The target was the carrier domain of the nonribosomal peptide synthetase SidC from Aspergillus fumigatus.

Target sequence: EKALELRTLVLDLVAQTTGQDISVIKPNTSLYTLGLDSLGSMQFLQKLRDKSLHNLSVGDVLQSNTVNGLLTLILNGK

Starting nanobody, numbered sequentially along the chain: QVQLQESGGGLVQAGSSLRLACAATGSLSSMNAVGWYRQAPGKQRGMVAIIIGGFSPDYADSVKGRFTISRDNAKNTVYLQMNSLKPEDTATYYCHARRLTVTADSYEYTHYWGQGTQVTVSS

Folding the sequences together gives this model.
């Protein structure tokens, strides 16, 4: 379904921008522990915009705290 | 069970093109992601190109503009067109497919890998 496709994309983009293996990314994994900083957040958001998705800020991404927090923010359609 | 088989690798001179193909048993359209990874001796396996769901492909920076991934769902096959090959593209190239299952507490990943096809680019 479309929600699962979006989840898959977000997880892959987090892996791409942090350099982490996607298998280590869990719902409660801290974005900080994954190494997602301001630069990584900018790169992540640009990849989303390249796919015509979302207009979130770097602050929105960093304040999400965990992988699940980020997914919830994105899936709730801002 | 999905099985993946790569073809199209070989030894070519720098500047040449190659087209890799990955034929699958089982439906690639049921996979959440399909793509190509590569590994050179002494290095970690890294993403080259990937198609996630119905979204536009993503590429490693080192191959952007030179490589193109595509998928033919009717033939259950994913391709990697590699143009302007460079010696640094020398690696074993692996076809990859992945299913994601989401539970309340977990992301469950099922990974499928081919055996790999060698691409060697001489200067």
């Amino acid at each position: 379904e479309k929600a699962l496709e979006l989840r898959t994309l977000v997880l892959d983009l987090v892996a791409q921008t942090t350099g982490q293996d996607i298998s280590v990314i869990k719902p409660n994994t801290s974005l900080y522990t994954l190494g997602l900083d301001s630069l990584g957040s900018m790169q992540f958001l640009q990849k989303l915009r390249d796919k015509s998705l979302h207009n979130l800020s770097v602050g929105d991404v960093l304040q999400s705290n965990t992988v699940n927090g980020l997914l919830t923010l994105i899936l709730n359609g801002k | 069970q999905v099985q993946l088989q790569e073809s199209g690798g070989g030894l070519v001179q720098a500047g040449s093109s190659l087209r890799l193909a990955c034929a699958a048993t089982g439906s690639l359209s049921s996979m959440n992601a399909v793509g190509w990874y590569r590994q050179a001796p002494g290095k970690q396996r890294g993403m080259v190109a990937i198609i996630i769901g119905g979204f536009s492909p993503d590429y490693a920076d080192s191959v952007k503009g030179r490589f193109t991934i595509s998928r033919d769902n009717a033939k259950n096959t994913v391709y990697l067109q590699m143009n302007s090959l460079k010696p640094e593209d020398t690696a074993t190239y692996y076809c990859h497919a992945r299913r994601l299952t989401v539970t309340a507490d977990s992301y469950e990943y099922t990974h499928y890998w081919g055996q790999g096809t060698q691409v060697t680019v001489s200067s």

Nothing here was measured: all structures and outcomes are computed predictions.

The first candidate carried Ser56Asp in CDR2 and Arg98Thr in CDR3, and its binding was predicted to worsen greatly. In the starting binder, Ser56 made hydrogen bonds to target Lys51, while Arg98 formed a salt bridge with target Asp12. The candidate could not be placed reliably on the target. Threonine has neither arginine's reach nor its charge, so losing that bridge was a plausible cause, although either substitution could have contributed. The starting design remained the running best.

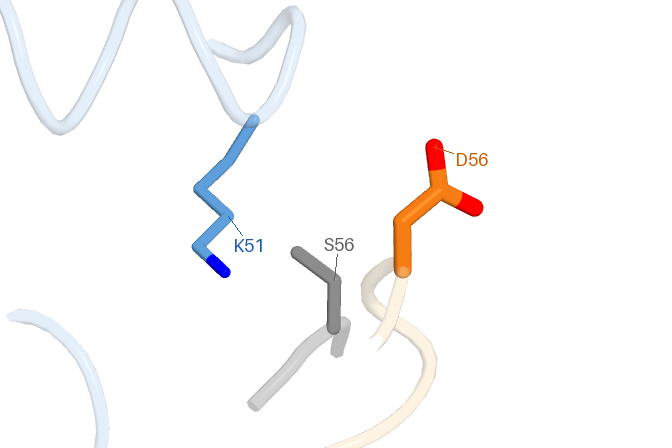
Ser56Asp beside target Lys51, with the old side chain in gray, the new one in orange and the target in blue. Throughout, dashed lines are the polar contacts of just the one model drawn; the text follows the consensus of the predictions, so the two can differ.

After Gly54Arg and Phe55Gln, both in CDR2, predicted binding was worse than that of the running best. The binder's Phe55 had rested against target Glu5, Leu6, Leu9, Lys51 and Leu53, and no dependable arrangement emerged for the candidate. A polar glutamine probably suited this leucine-rich patch less well than an aromatic ring, but its effect could not be separated from that of the arginine. Both were dropped.

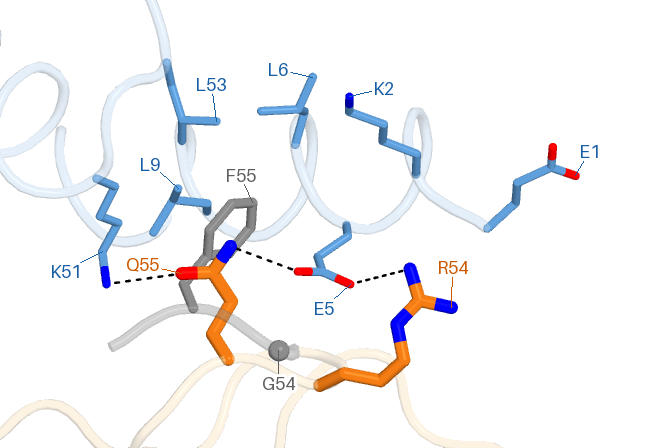
Gly54Arg and Phe55Gln with target Glu5, Leu6, Leu9, Lys51 and Leu53.

Pairing Ala33Val in CDR1 with Tyr107Phe in CDR3 was computed to be favorable. The binder's Ala33 had made no consistent contact, whereas valine grazed target Thr8 and Asp12. Phenylalanine kept the tyrosine's contacts with target Leu11, Ile25, Lys26, Pro27, Val67 and Leu71, a mostly nonpolar surface where a hydroxyl may have offered little. A potentially repulsive approach between binder Lys64 and target Lys47 also disappeared. Neither substitution could be credited alone, and both entered the running best.

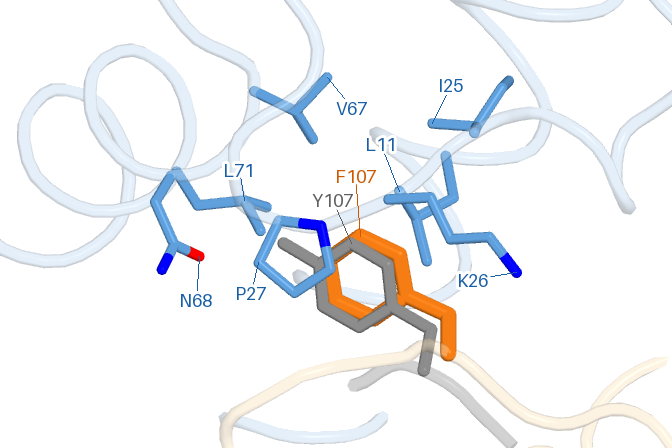
Tyr107Phe among target Leu11, Ile25, Lys26, Pro27, Val67 and Leu71.

With Ile52Leu and Asp58Asn made in CDR2, recognition of the target was expected to deteriorate sharply. The binder's Ile52 had lain against the helical target residues Thr8, Leu9 and Asp12, and its Asp58 had formed a salt bridge with target Lys51. Asparagine removed the charge needed for that bridge, and leucine moved a side-chain branch outward. Either might have disturbed the fit, but the modelled complex was too uncertain to show how, and neither was kept.

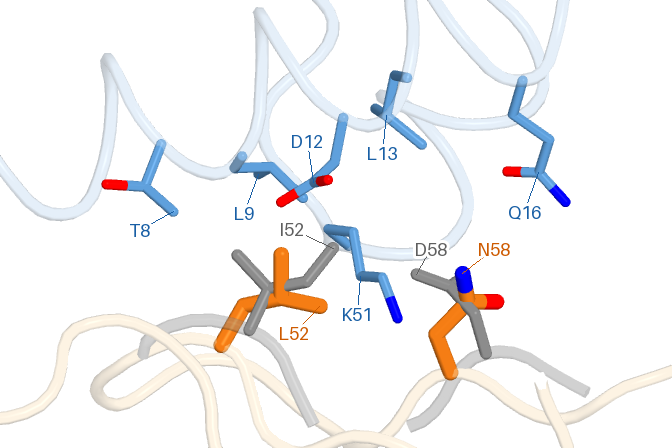
Ile52Leu and Asp58Asn with target Thr8, Leu9, Asp12, Gln16 and Lys51.

Binding with Ile52Leu and Gly54Ser in CDR2, plus Ala104Gly in CDR3, worsened in the prediction. Leucine kept isoleucine's partners, serine supplemented a backbone hydrogen bond to target Glu5 with another hydrogen bond, and binder position 104 shifted its faint contact from target Pro27 to Arg7. Other gains included a salt bridge from binder Arg45 to target Asp21. However, binder Phe55, Asp58 and Phe107 lost interactions with target Leu6, Lys51 and Ile25, respectively. Those losses may have outweighed the gains, and the running best stood.

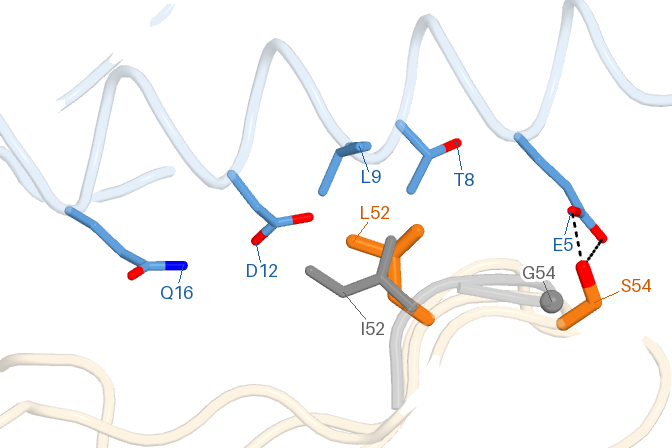
Ile52Leu and Gly54Ser beside target Glu5, Thr8, Leu9 and Asp12.

After Ile52Leu and Phe55Tyr in CDR2, modelled binding fell below that of the running best. Both new side chains touched the same target residues as their predecessors, and binder Ser56 even gained a hydrogen bond to target Lys51. The contacts therefore did not explain the decline, a reminder that conservative substitutions need not be neutral. The pair was discarded.

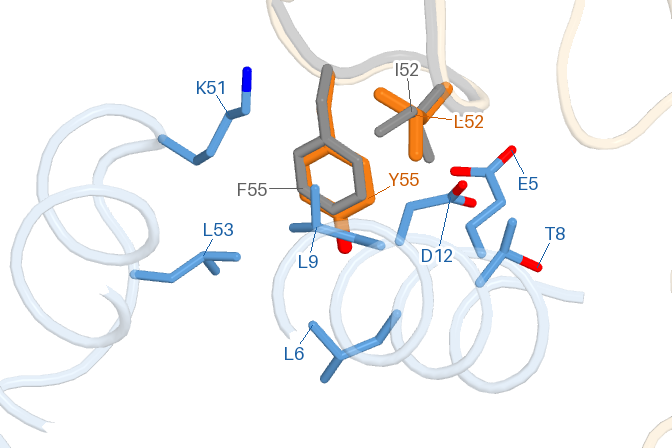
Ile52Leu and Phe55Tyr with target Glu5, Leu6, Thr8, Leu9, Asp12, Lys51 and Leu53.

The CDR2 combination of Ile52Leu, Gly54Ser and Asp58Asn was predicted to be unfavorable. Leucine again preserved its contacts, and serine again added a hydrogen bond to target Glu5. Asparagine exchanged the salt bridge with target Lys51 for a hydrogen bond to target Gln16. Binder Pro57 gained a backbone hydrogen bond to target Lys51, but binder Lys64 returned to the vicinity of target Lys47. Poorer charge pairing or the recurring leucine could have been responsible, and nothing was carried forward.

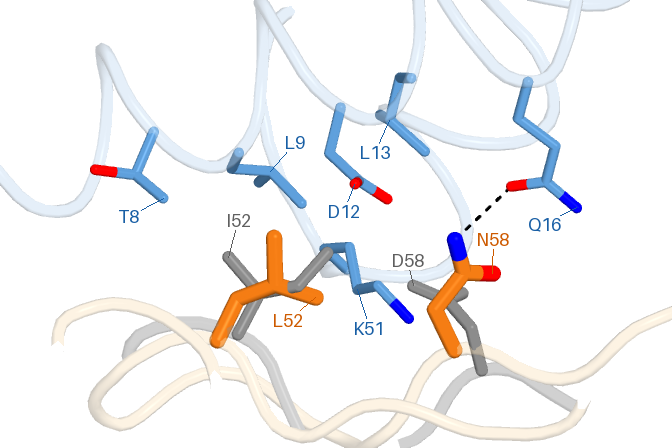
Ile52Leu and Asp58Asn near target Thr8, Leu9, Asp12, Leu13, Gln16 and Lys51.

Once Phe55Leu and Ser56Gly were introduced into CDR2, computed recognition of the target deteriorated severely. The binder's Phe55 had covered the patch around target Leu6, Leu9 and Leu53, while its Ser56 had made a backbone hydrogen bond to target Lys51. No trustworthy placement was found for the candidate. Leucine lacks the ring's broad face and glycine makes a backbone more flexible, so together they may have loosened the loop's hold. The running best was unchanged.

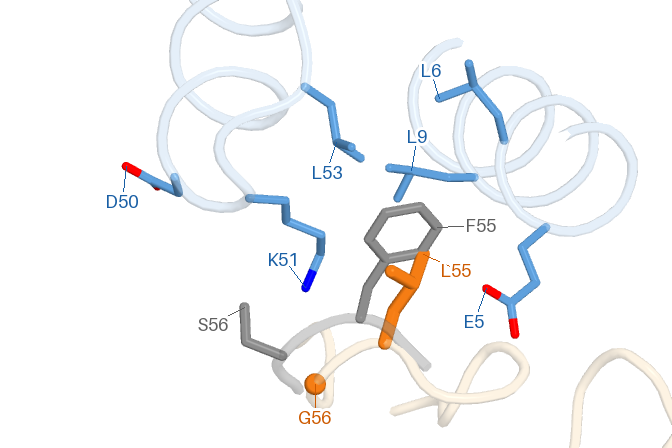
Phe55Leu and Ser56Gly with target Glu5, Leu6, Leu9, Lys51 and Leu53.

Binding with Gly54Arg in CDR2 and Tyr109Pro in CDR3 was predicted to weaken. Arginine kept the backbone hydrogen bond to target Glu5 and added a salt bridge to it, but proline gave up the tyrosine's packing against target Ile22. Binder Met47, Ile50 and Arg98 picked up contacts, while binder Phe107 lost target Val67. Proline's restricted backbone may have unsettled CDR3 by more than the new bridge could repay. Neither substitution was retained.

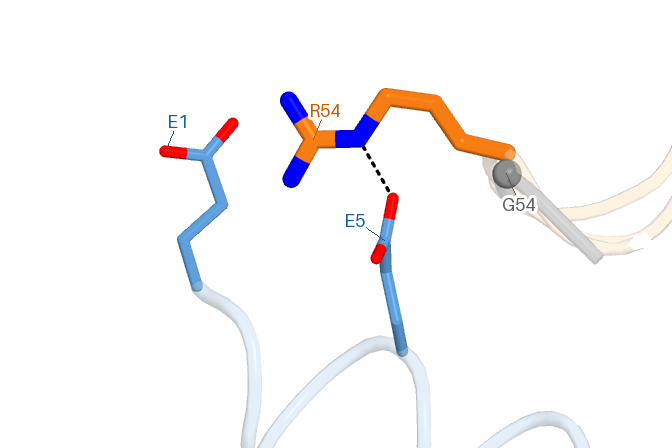
Gly54Arg beside target Glu1 and Glu5.

After Pro57Asp in CDR2 and Phe107Met in CDR3, predicted binding was far worse than that of the running best. The binder's Pro57 had only brushed target Lys51, but its Phe107 had spanned target Leu11, the Ile25 to Pro27 loop, Val67 and Leu71. The candidate's position on the target was uncertain. Flexible methionine may have been a poor stand-in for the ring, and removing proline may also have relaxed CDR2. Both were set aside.

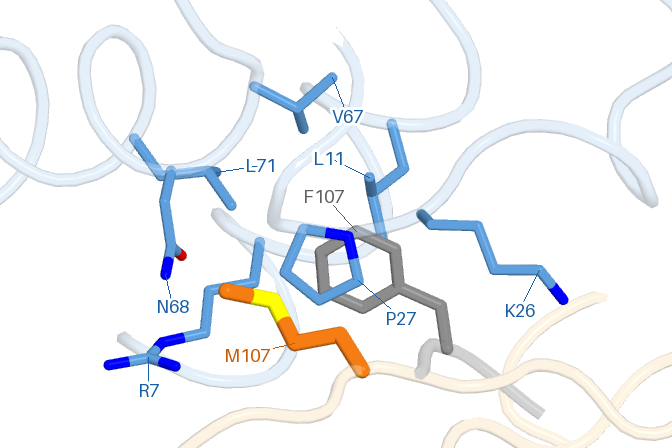
Phe107Met among target Leu11, Lys26, Pro27, Val67 and Leu71.

Ser56Leu in CDR2 together with Tyr109Gly in CDR3 was computed to be strongly unfavorable. The serine had shared a backbone hydrogen bond with target Lys51, and the tyrosine had leaned on target Ile22. Without a reliable complex, the new contacts were unknown. Glycine left no side chain for packing, and leucine put nonpolar bulk at a small polar site, so both were plausible liabilities. The running best stayed in place.

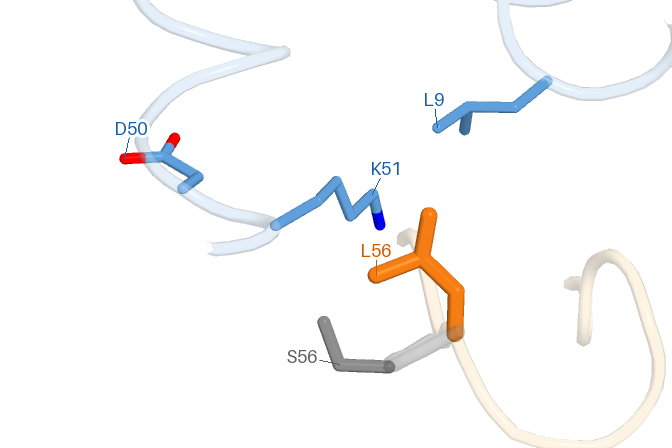
Ser56Leu, laid onto the earlier design's pose, near target Leu9, Asp50 and Lys51.

With Ser106Asp and Thr110Tyr made in CDR3, recognition of the target was expected to improve. The binder's Ser106 had scarcely reached target Pro27, whereas aspartate formed a salt bridge with Lys26 in the same target loop. Binder Phe107 gained a backbone hydrogen bond to that lysine, binder Arg98 met target Ile22, and binder Ser56 added a hydrogen bond to target Lys51. Position 110 made no lasting contact before or after. The new charge pair was the likelier explanation, though an indirect role for the tyrosine remained possible. Both joined the running best.

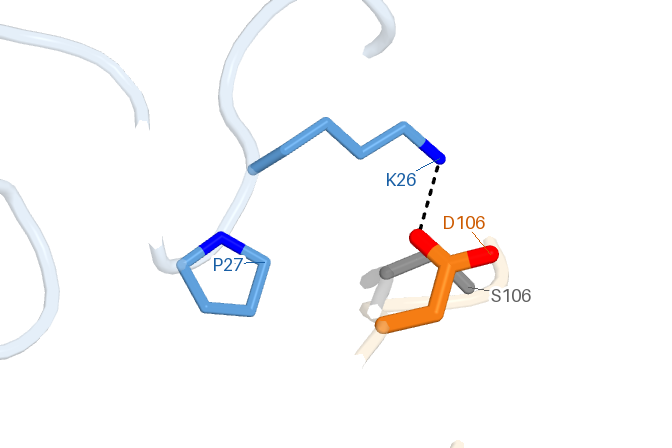
Ser106Asp beside target Lys26 and Pro27.

Binding with Ser56Asn in CDR2 and Phe107Met in CDR3 was predicted to worsen greatly. Asparagine preserved the hydrogen bonds to target Lys51. Methionine, however, retained only target Leu11 and Pro27, losing Lys26, Val67 and Leu71. The bridge from binder Asp106 to target Lys26 also vanished, as did the contacts of binder Phe55 with target Leu6 and binder Tyr109 with target Ser23. This suggested that the ring helped to position its neighbors, although methionine was not tested alone. The candidate was rejected.

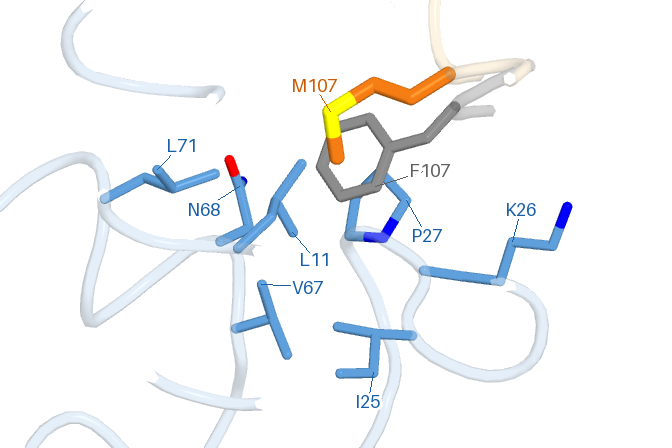
Phe107Met with target Leu11, Ile25, Lys26, Pro27, Val67 and Leu71.

After Ile52Leu in CDR2 and the CDR3 reversions Asp106Ser and Phe107Tyr, modelled binding was much poorer than that of the running best. The candidate found no convincing fit. Serine removed the charge that had paired with target Lys26, tyrosine returned a hydroxyl to the largely nonpolar site around target Leu11 and Val67, and leucine reshaped the side chain facing target Thr8, Leu9 and Asp12. The costs may have accumulated, and none of these substitutions was adopted.

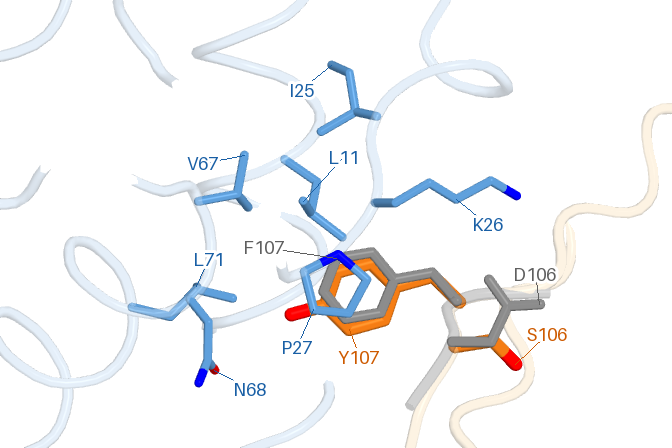
Asp106Ser and Phe107Tyr with target Leu11, Lys26, Pro27, Val67 and Leu71.

Combining Gly54Ser and Phe55Tyr in CDR2 was predicted to be favorable. In the running best, Gly54 had only skimmed target Glu5, while serine engaged it through backbone and side-chain hydrogen bonds. Tyrosine maintained the ring's contacts with target Glu5, Leu6, Leu9, Lys51 and Leu53. Each substitution had appeared in losing candidates, but always alongside Ile52Leu. That cast suspicion on the leucine, although the surrounding sequence had also changed. This candidate became the running best.

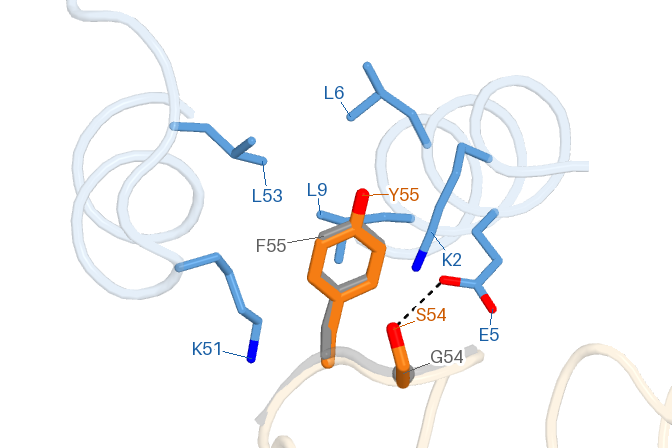
Gly54Ser and Phe55Tyr with target Glu5, Leu6, Leu9, Lys51 and Leu53.

When Arg98Val and Leu100Ile were made in CDR3, computed recognition of the target deteriorated. Valine lost both the arginine's salt bridge with target Asp12 and its contact with target Ile22. The binder's Leu100 had nestled against target Leu4, Thr8 and Leu11, whereas isoleucine made only glancing contacts. Binder Met47 also left target Gln16. Separating binder Lys64 from target Lys47 apparently did not compensate for this thinner interface, and the pair was dropped.

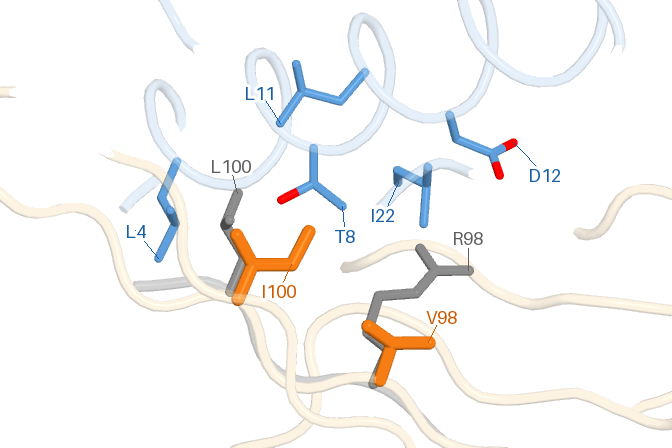
Arg98Val and Leu100Ile with target Leu4, Thr8, Leu11, Asp12 and Ile22.

Binding with Ile52Val in CDR2, plus Leu100Asn and Val102Leu in CDR3, was predicted to improve. Valine, which branches close to the backbone as isoleucine does, still packed against target Thr8, Leu9 and Asp12. Asparagine traded packing against target Leu4, Thr8 and Leu11 for a hydrogen bond to Thr8. Where binder Val102 had hardly reached the target, the longer leucine covered target Leu4, Arg7 and Leu11 and made a backbone hydrogen bond to Arg7. It seemed to take over the nonpolar role that position 100 had surrendered. All three were kept, with their separate contributions unresolved.

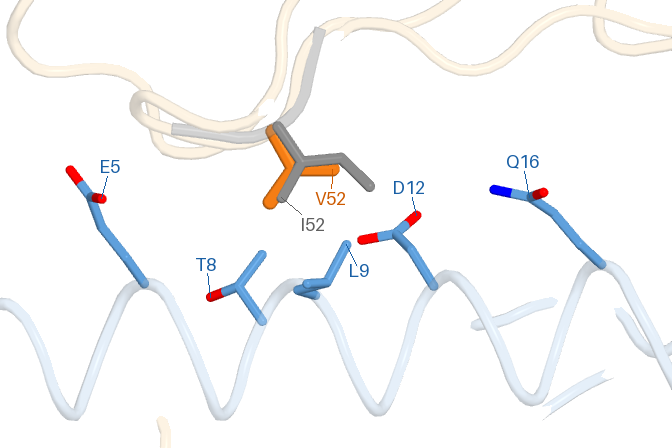
Ile52Val beside target Thr8, Leu9 and Asp12.

That candidate was the overall best, with a confidently modelled interface and predicted binding far better than that of the starting nanobody. It carried Ala33Val, Ile52Val, Gly54Ser, Phe55Tyr, Leu100Asn, Val102Leu, Ser106Asp, Tyr107Phe and Thr110Tyr.

Final sequence: QVQLQESGGGLVQAGSSLRLACAATGSLSSMNVVGWYRQAPGKQRGMVAIIVGSYSPDYADSVKGRFTISRDNAKNTVYLQMNSLKPEDTATYYCHARRNTLTADDFEYYHYWGQGTQVTVSS

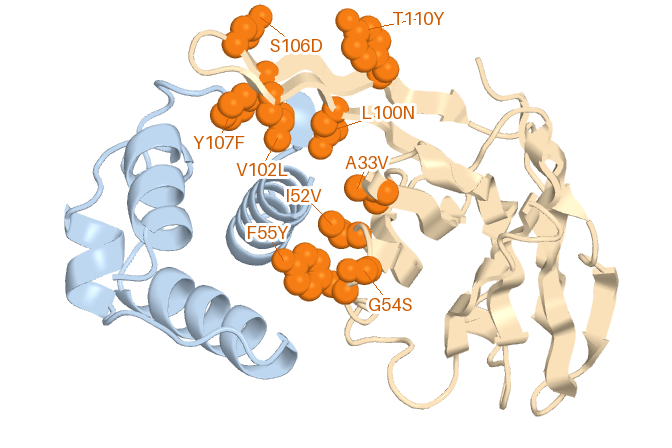
The whole final complex, with the target in pale blue, the binder in pale orange and the side chains that differ from the start as orange spheres.

The predictions favored a binder with two aromatic anchors: tyrosine or phenylalanine at 55 against target Leu6, Leu9 and Leu53, and phenylalanine at 107 against target Leu11, Pro27, Val67 and Leu71. Around these they favored complementary charges, with binder Asp58, Arg98 and Asp106 facing target Lys51, Asp12 and Lys26, respectively. Small serines at binder positions 54 and 56 supplied hydrogen bonds to target Glu5 and Lys51. Along the target helix bearing Thr8, the preferred binder residues were valine or isoleucine at 52, and asparagine at 100 accompanied by leucine at 102, while binder Tyr109 covered target Ile22.

The predictions argued against leucine at binder position 52, nonaromatic residues at 55, 107 or 109, any tested replacement of Ser56, and removal of the charges at 58, 98 or 106. Because every candidate combined substitutions, these preferences were inferred from groups of changes, and the best supported were those that recurred with different partners.